# Mutating a nanobody against Hfq

The target is the RNA-binding protein Hfq from Verminephrobacter eiseniae: MSNKGQLLQEPFLNTLRREHVPVSIYLVNGIKLQGQIESFDQYVVLLRNTVTQMVFKHAISTIVPGRAVHFSTAEPADANSNNG

The starting nanobody, numbered sequentially along its chain, is: QVQLVESGGALVQPGGSLRLSCAASGFTFSNAYLRWYRQAPGKEREWVAGINPSGRVPSYEDSVKGRFTISRDDARNTVYLQMNSLKPEDTAVYYCAAADVRRPPGGTATLYWGQGTQVTVSS

Folding the sequences together gives this model.
């Protein structure tokens, strides 16, 4: 089972970018890259450390956040939020 | 030899507009990912905007969305940053950057940098 599609989805990448989360990007050729996601589009992820590297999404095996993250686009069902 | 030369930086009043240009040479411009960065005094360099070669999809740092527009003219090998509604917080040296390779075998490319152009927003 591959979670590449989930890990490359816009909500996940946008959370990592917006919150400046340190990440490790593992490439399909076995290379590991480390940095912060600067930006991304449909085909690439821009990874910042001492330099900025453009990483093609098709070359990515997995992206591992360096700390726990919450997907910021999840909308709570807040119809009952006032019970308290 | 890759060269990126920014121009258009100036002193402007808050609320004003500027258009930055970056003339590029030494690589196939139409294949390049193009970006603008800025560095304010005493701060780290930060990404401002980017535009890809094939999708032509611009992207922006949250603080400039709706005020700045990145564009590219492949016939002139030039990338632009239109800056509107300028604020004192936009004061910085603005840098052009490019990744000049299309899908390298290792799946990555390194950015090249210009020398920068000074933008100062003050009353």
């Amino acid at each position: 089972m591959s979670n590449k599609g989930q890990l490359l989805q816009e909500p996940f990448l946008n959370t990592l970018r917006r919150e400046h989360v340190p990440v490790s990007i593992y490439l399909v050729n076995g290379i590991k890259l480390q940095g912060q996601i600067e930006s991304f589009d449909q085909y690439v992820v821009l990874l910042r450390n001492t330099v900025t590297q453009m990483v093609f999404k098709h070359a990515i095996s997995t992206i591992v956040p360096g700390r726990a993250v919450h997907f910021s686009t999840a909308e709570p069902a807040d119809a009952n939020s006032n019970n308290g | 030899q890759v060269q990126l030369v920014e121009s258009g930086g100036a002193l402007v009043q808050p609320g004003g507009s500027l258009r930055l240009s970056c003339a590029a040479s030494g690589f196939t411009f139409s294949n390049a990912y193009l970006r603008w960065y800025r560095q304010a005094p005493g701060k780290e360099r930060e990404w401002v905007a980017g535009i890809n070669p094939s999708g032509r999809v611009p992207s922006y740092e949250d603080s400039v969305k709706g005020r700045f527009t990145i564009s590219r003219d492949d016939a002139r090998n030039t990338v632009y940053l239109q800056m509107n509604s300028l604020k004192p917080e936009d004061t910085a040296v603005y840098y052009c950057a490019a990744a000049d390779v299309r899908r390298p075998p290792g799946g990555t490319a390194t950015l090249y940098w210009g020398q920068g152009t000074q933008v100062t927003v003050s009353s």

Every structure here, and every verdict on whether a mutation strengthens, weakens or preserves binding, is computed rather than measured.

## R35→K

The nanobody's R35 lies in CDR1, and its contacts are unknown because the starting design cannot be placed reliably on Hfq. For R35→K, predicted binding is lower. The variant cannot be placed either, so contacts offer no explanation, though positive charge alone seems insufficient. The starting design remains the current lead.

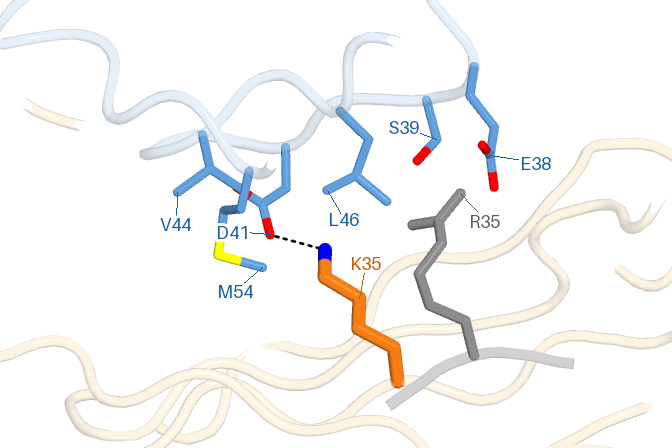
R35→K near Hfq's D41, V44 and L46, with the old side chain gray, the new one orange and target residues blue. The close-ups each come from a single predicted structure, whose polar contacts are dashed; the description keeps to bonds found in a majority of the models.

## L111→S

This mutation swaps a CDR3 leucine, whose partners are also uncertain, for a small polar residue. Against the current lead, the variant is at a disadvantage in predicted binding. Its position stays unresolved, so the loss of hydrophobic surface is only a possible cause.

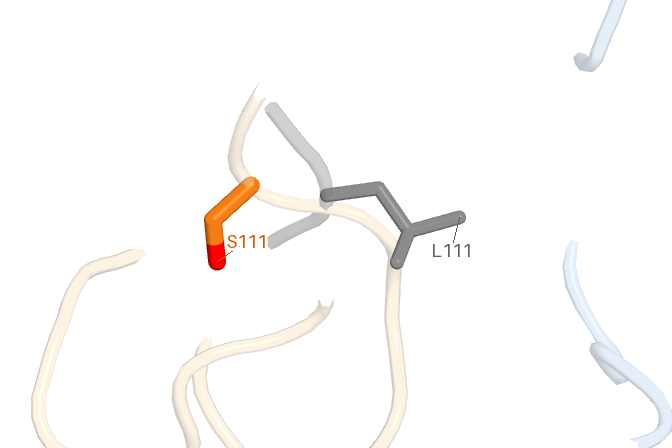
L111→S, with the earlier nanobody overlaid on the variant's pose and no target residue near enough to draw.

## Y33→S

Serine replaces Y33, a CDR1 aromatic with no contacts yet assigned. Our model suggests that Y33→S hinders recognition of Hfq. No dependable complex emerges to show why, and tyrosine stays.

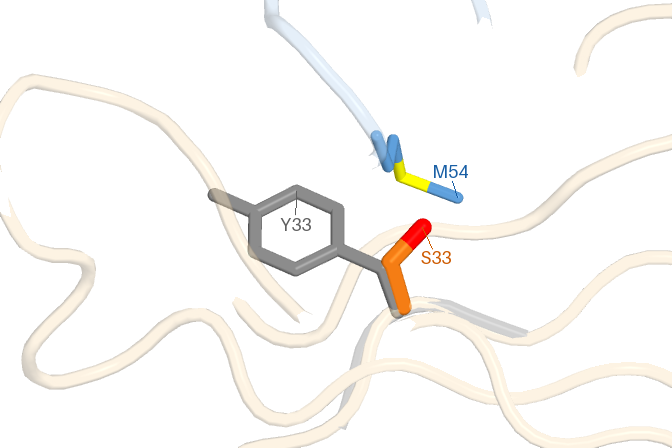
Y33→S near Hfq's M54, with the earlier nanobody overlaid on the variant's pose.

## P104→E

In CDR3, a proline with unknown contacts becomes glutamate. For P104→E, predicted binding is much higher, and the variant becomes the current lead.

The nanobody now takes a defined position on Hfq, yet E104 makes no consistent contact with it. The benefit may be indirect: proline restricts the backbone, and replacing it could let CDR3 adopt a shape that fits the target.

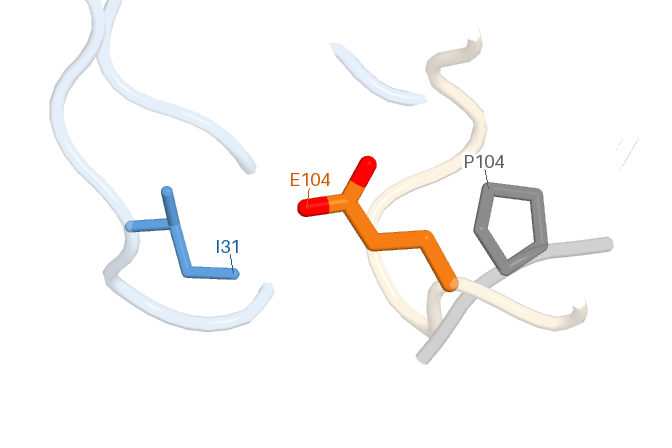
P104→E near Hfq's I31, with the earlier nanobody overlaid on the variant's pose.

## R35→N

In the current lead, R35 forms a salt bridge with Hfq's D41 and rests against its V44. Between R35→N and the current lead, predicted binding strongly favors the lead. The variant has no reliable placement, probably because asparagine is short and neutral and cannot replace the ion pair.

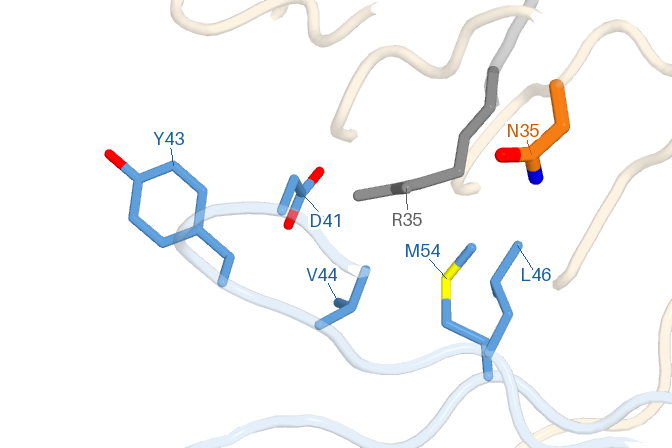
R35→N near Hfq's D41, Y43 and V44.

## A109→I

A109 in CDR3 shares a backbone hydrogen bond with Hfq's strand residue M54. Our model suggests that A109→I weakens recognition. The bond survives, and the nanobody's T108 even gains contact with Hfq's L33, so the contacts do not explain the decline. Alanine is kept.

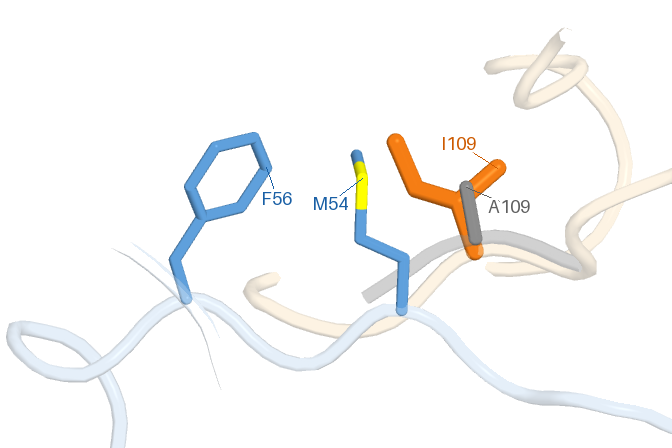
A109→I beside Hfq's M54 and F56.

## G106→E

G106 in CDR3 only grazes Hfq's L27, N29 and A59. For G106→E, predicted binding is about steady. Glutamate brushes the same residues plus I31, suggesting a peripheral site with room for a side chain but little to offer this one. The current lead keeps glycine.

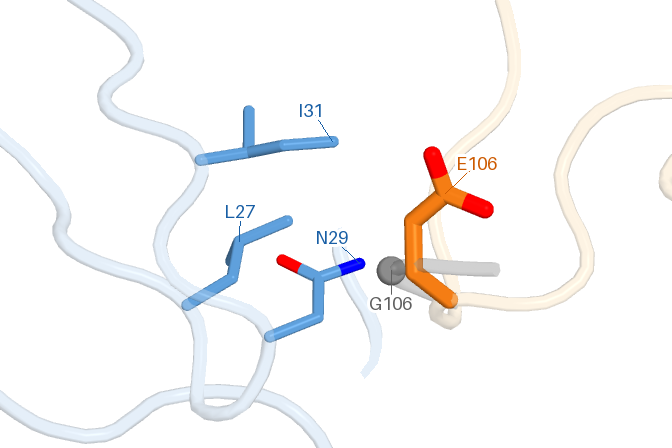
G106→E near Hfq's L27, N29 and I31.

## T110→Y

T110 in CDR3 leans on Hfq's V51. Comparing T110→Y with the current lead gives the lead a large advantage in predicted binding.

Tyrosine reaches both V51 and Q53 of the target. Elsewhere, however, the nanobody's R35 loses contact with Hfq's V44, and its W113 loses a hydrogen bond to Hfq's T52. The large ring may shift the nanobody, costing more than it gains locally.

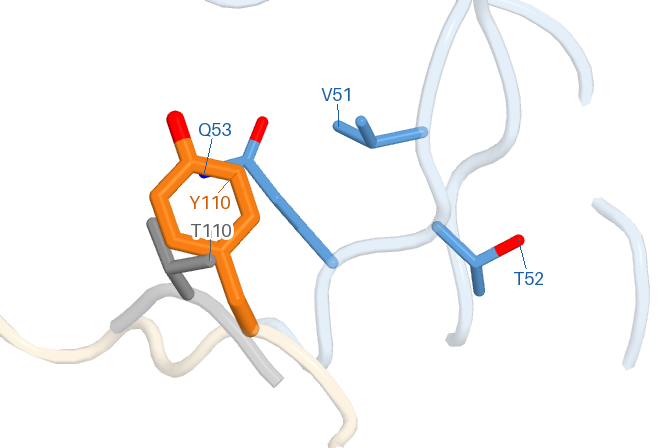
T110→Y beside Hfq's V51, T52 and Q53.

## T108→V

T108 in CDR3 hydrogen-bonds to the backbone of Hfq's M54 and touches its V55. Valine has a similar shape, with a methyl in place of the hydroxyl. Our model suggests that T108→V enhances recognition, and it joins P104→E in the current lead.

V108 gives up the hydrogen bond but nestles among Hfq's L27, L33, Q53 and V55, while the nanobody's V101 gains contact with Hfq's F56. This mostly hydrophobic patch appears to reward nonpolar packing more than that polar bond.

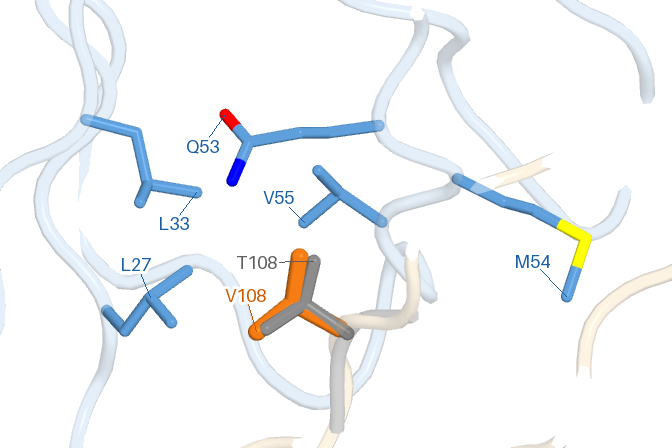
T108→V among Hfq's L27, L33, Q53, M54 and V55.

## A99→M

A99 in CDR3 sets its methyl group against Hfq's M54. For A99→M, predicted binding is much lower. The variant no longer settles into a defined complex, which suggests that the space holding alanine cannot take a long side chain, even a hydrophobic one.

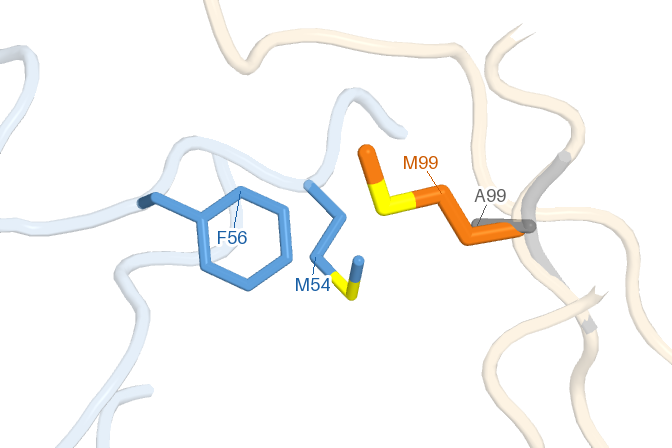
A99→M near Hfq's M54 and F56, with the variant overlaid on the earlier pose.

## Y33→V

Y33 in CDR1 now lies against Hfq's M54 and F56. In predicted binding, Y33→V has the advantage over the current lead, and it is carried forward.

V33 touches only M54. A compact hydrophobic residue may preserve the useful contact while easing crowding. Serine, tried in the starting design, is also small but lacks that nonpolar surface.

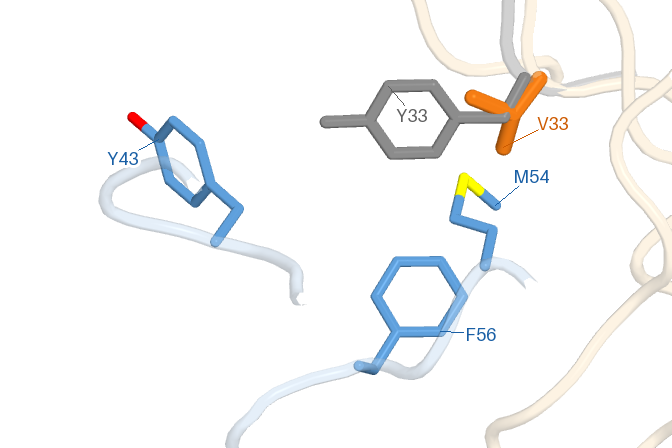
Y33→V near Hfq's Y43, M54 and F56.

## A109→I alongside V33 and V108

In the updated lead, A109 still pairs its backbone with that of Hfq's M54. Our model suggests that A109→I greatly hinders recognition here.

I109 keeps the bond and reaches Hfq's F56, but the nanobody's A99 and V101 lose their respective contacts with M54 and F56. Isoleucine fares poorly in both backgrounds, perhaps because its bulk competes with other CDR3 residues for space.

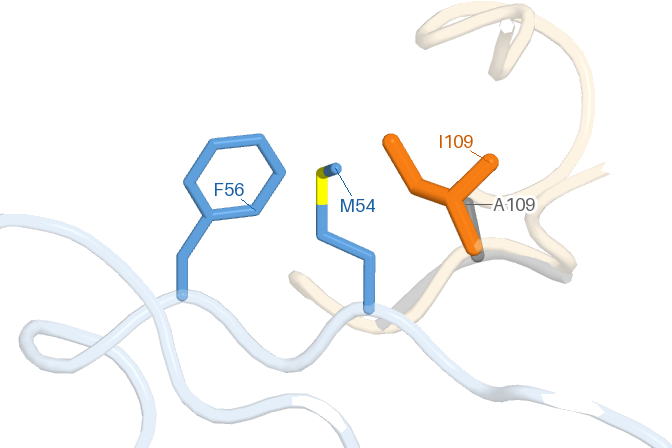
A109→I beside Hfq's M54 and F56.

## L111→S alongside V33, E104 and V108

L111 now sits against Hfq's L46, T52 and M54, and shares a backbone hydrogen bond with T52. For L111→S, predicted binding is far lower, and the complex becomes uncertain. Serine could make the same backbone bond, so the missing hydrophobic side chain is the likelier cause, consistent with the earlier loss at this position.

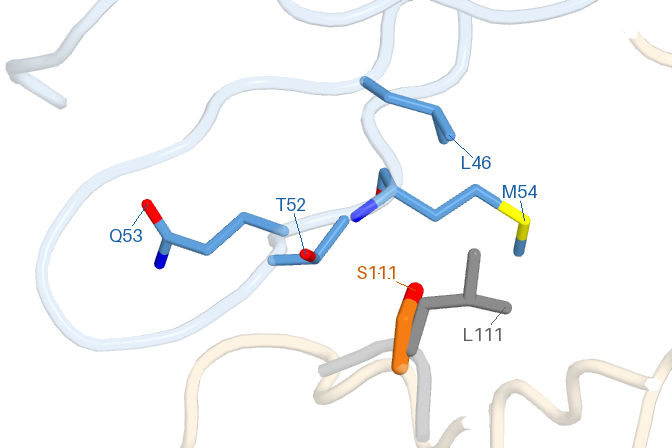
L111→S near Hfq's L46, T52 and M54, with the variant overlaid on the earlier pose.

## R35→F

Phenylalanine replaces R35, which still pairs with Hfq's D41 and touches its V44. Against this variant, the current lead holds a wide advantage in predicted binding. The variant finds no dependable position. Its ring might suit a neighboring valine, but offers no charge to complement aspartate.

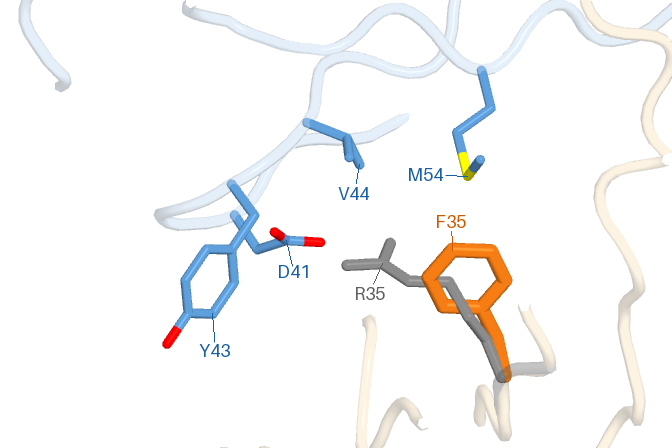
R35→F near Hfq's D41, Y43 and V44, with the variant overlaid on the earlier pose.

## R35→W

Tryptophan brings a larger ring and a hydrogen-bond donor to the site where R35 meets Hfq's D41 and V44. Our model suggests that R35→W severely impairs recognition, and no reliable contacts can be assigned. Since lysine, asparagine and phenylalanine also fall short, the site probably needs arginine's combination of charge, reach and hydrogen-bonding geometry.

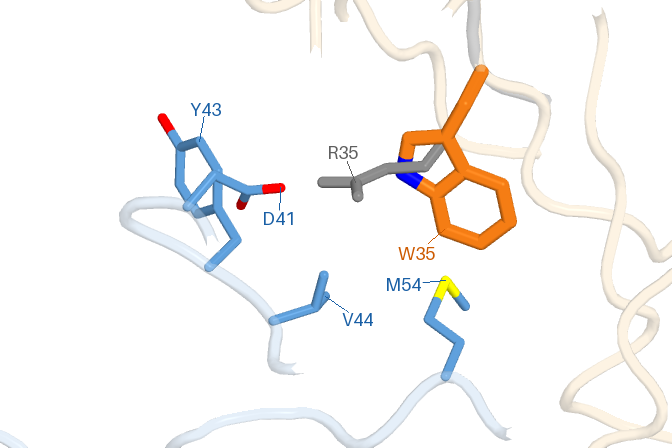
R35→W near Hfq's D41, Y43 and V44, with the variant overlaid on the earlier pose.

## V108→T

This mutation restores threonine where V108 contacts Hfq's L27, L33, Q53 and V55. For V108→T, predicted binding is much lower, and the nanobody's placement becomes unreliable. Threonine allows a defined complex in the earlier lead with Y33, so the design with V33 may depend more heavily on valine's hydrophobic packing at 108.

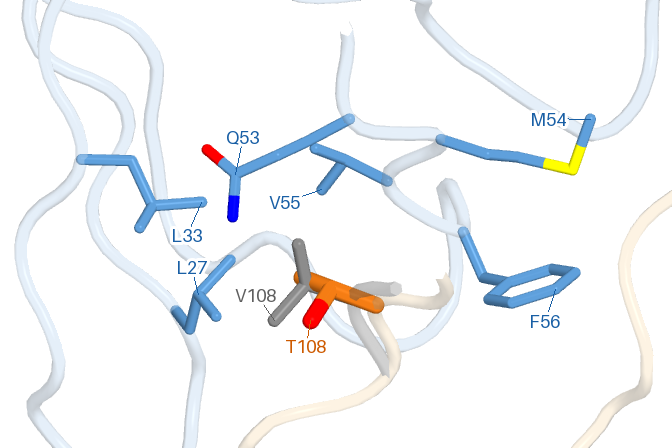
V108→T among Hfq's L27, L33, Q53 and V55.

## The final design

The best design overall carries Y33→V, P104→E and T108→V. It has a confidently modelled interface and is predicted to bind far better than the starting nanobody.

Its sequence is: QVQLVESGGALVQPGGSLRLSCAASGFTFSNAVLRWYRQAPGKEREWVAGINPSGRVPSYEDSVKGRFTISRDDARNTVYLQMNSLKPEDTAVYYCAAADVRREPGGVATLYWGQGTQVTVSS

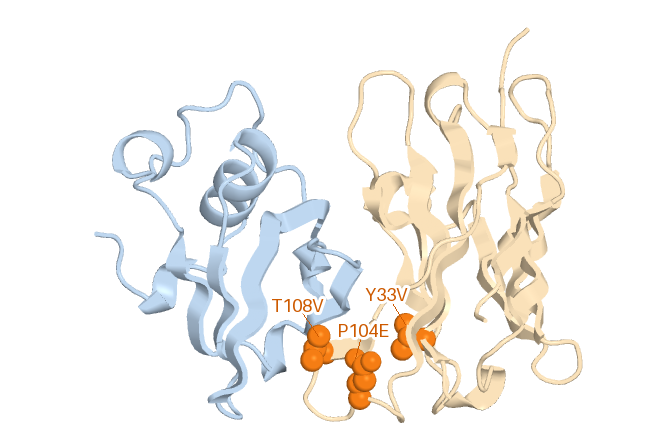
The whole final complex, with Hfq pale blue, the nanobody pale orange and the side chains that differ from the start as orange spheres.

## What Hfq wants from a binder

The predictions favor a CDR3 that runs along Hfq's strand, with the nanobody's G107, A109 and L111 making backbone hydrogen bonds to the target's F56, M54 and T52, respectively. Fitted hydrophobic side chains support this pairing: valine at 108 for Hfq's L27, L33 and V55, and leucine at 111 for its L46 and M54. The nanobody's compact V33 and A99 also meet M54, while its V101 meets F56.

Beside this core, the predictions favor arginine at 35, opposite Hfq's D41, and glutamate over proline at 104, possibly for loop shape. The nanobody's Y37 and W113 contact Hfq's L46, its W47 and S59 contact Y43, and its E44 contacts R17, though no variant tests these positions.

The changes to avoid, by these predictions, are replacing R35, putting small polar residues at 33, 108 or 111, and adding bulk at 99, 109 or 110. A larger side chain can gain a contact of its own while disturbing others across the interface.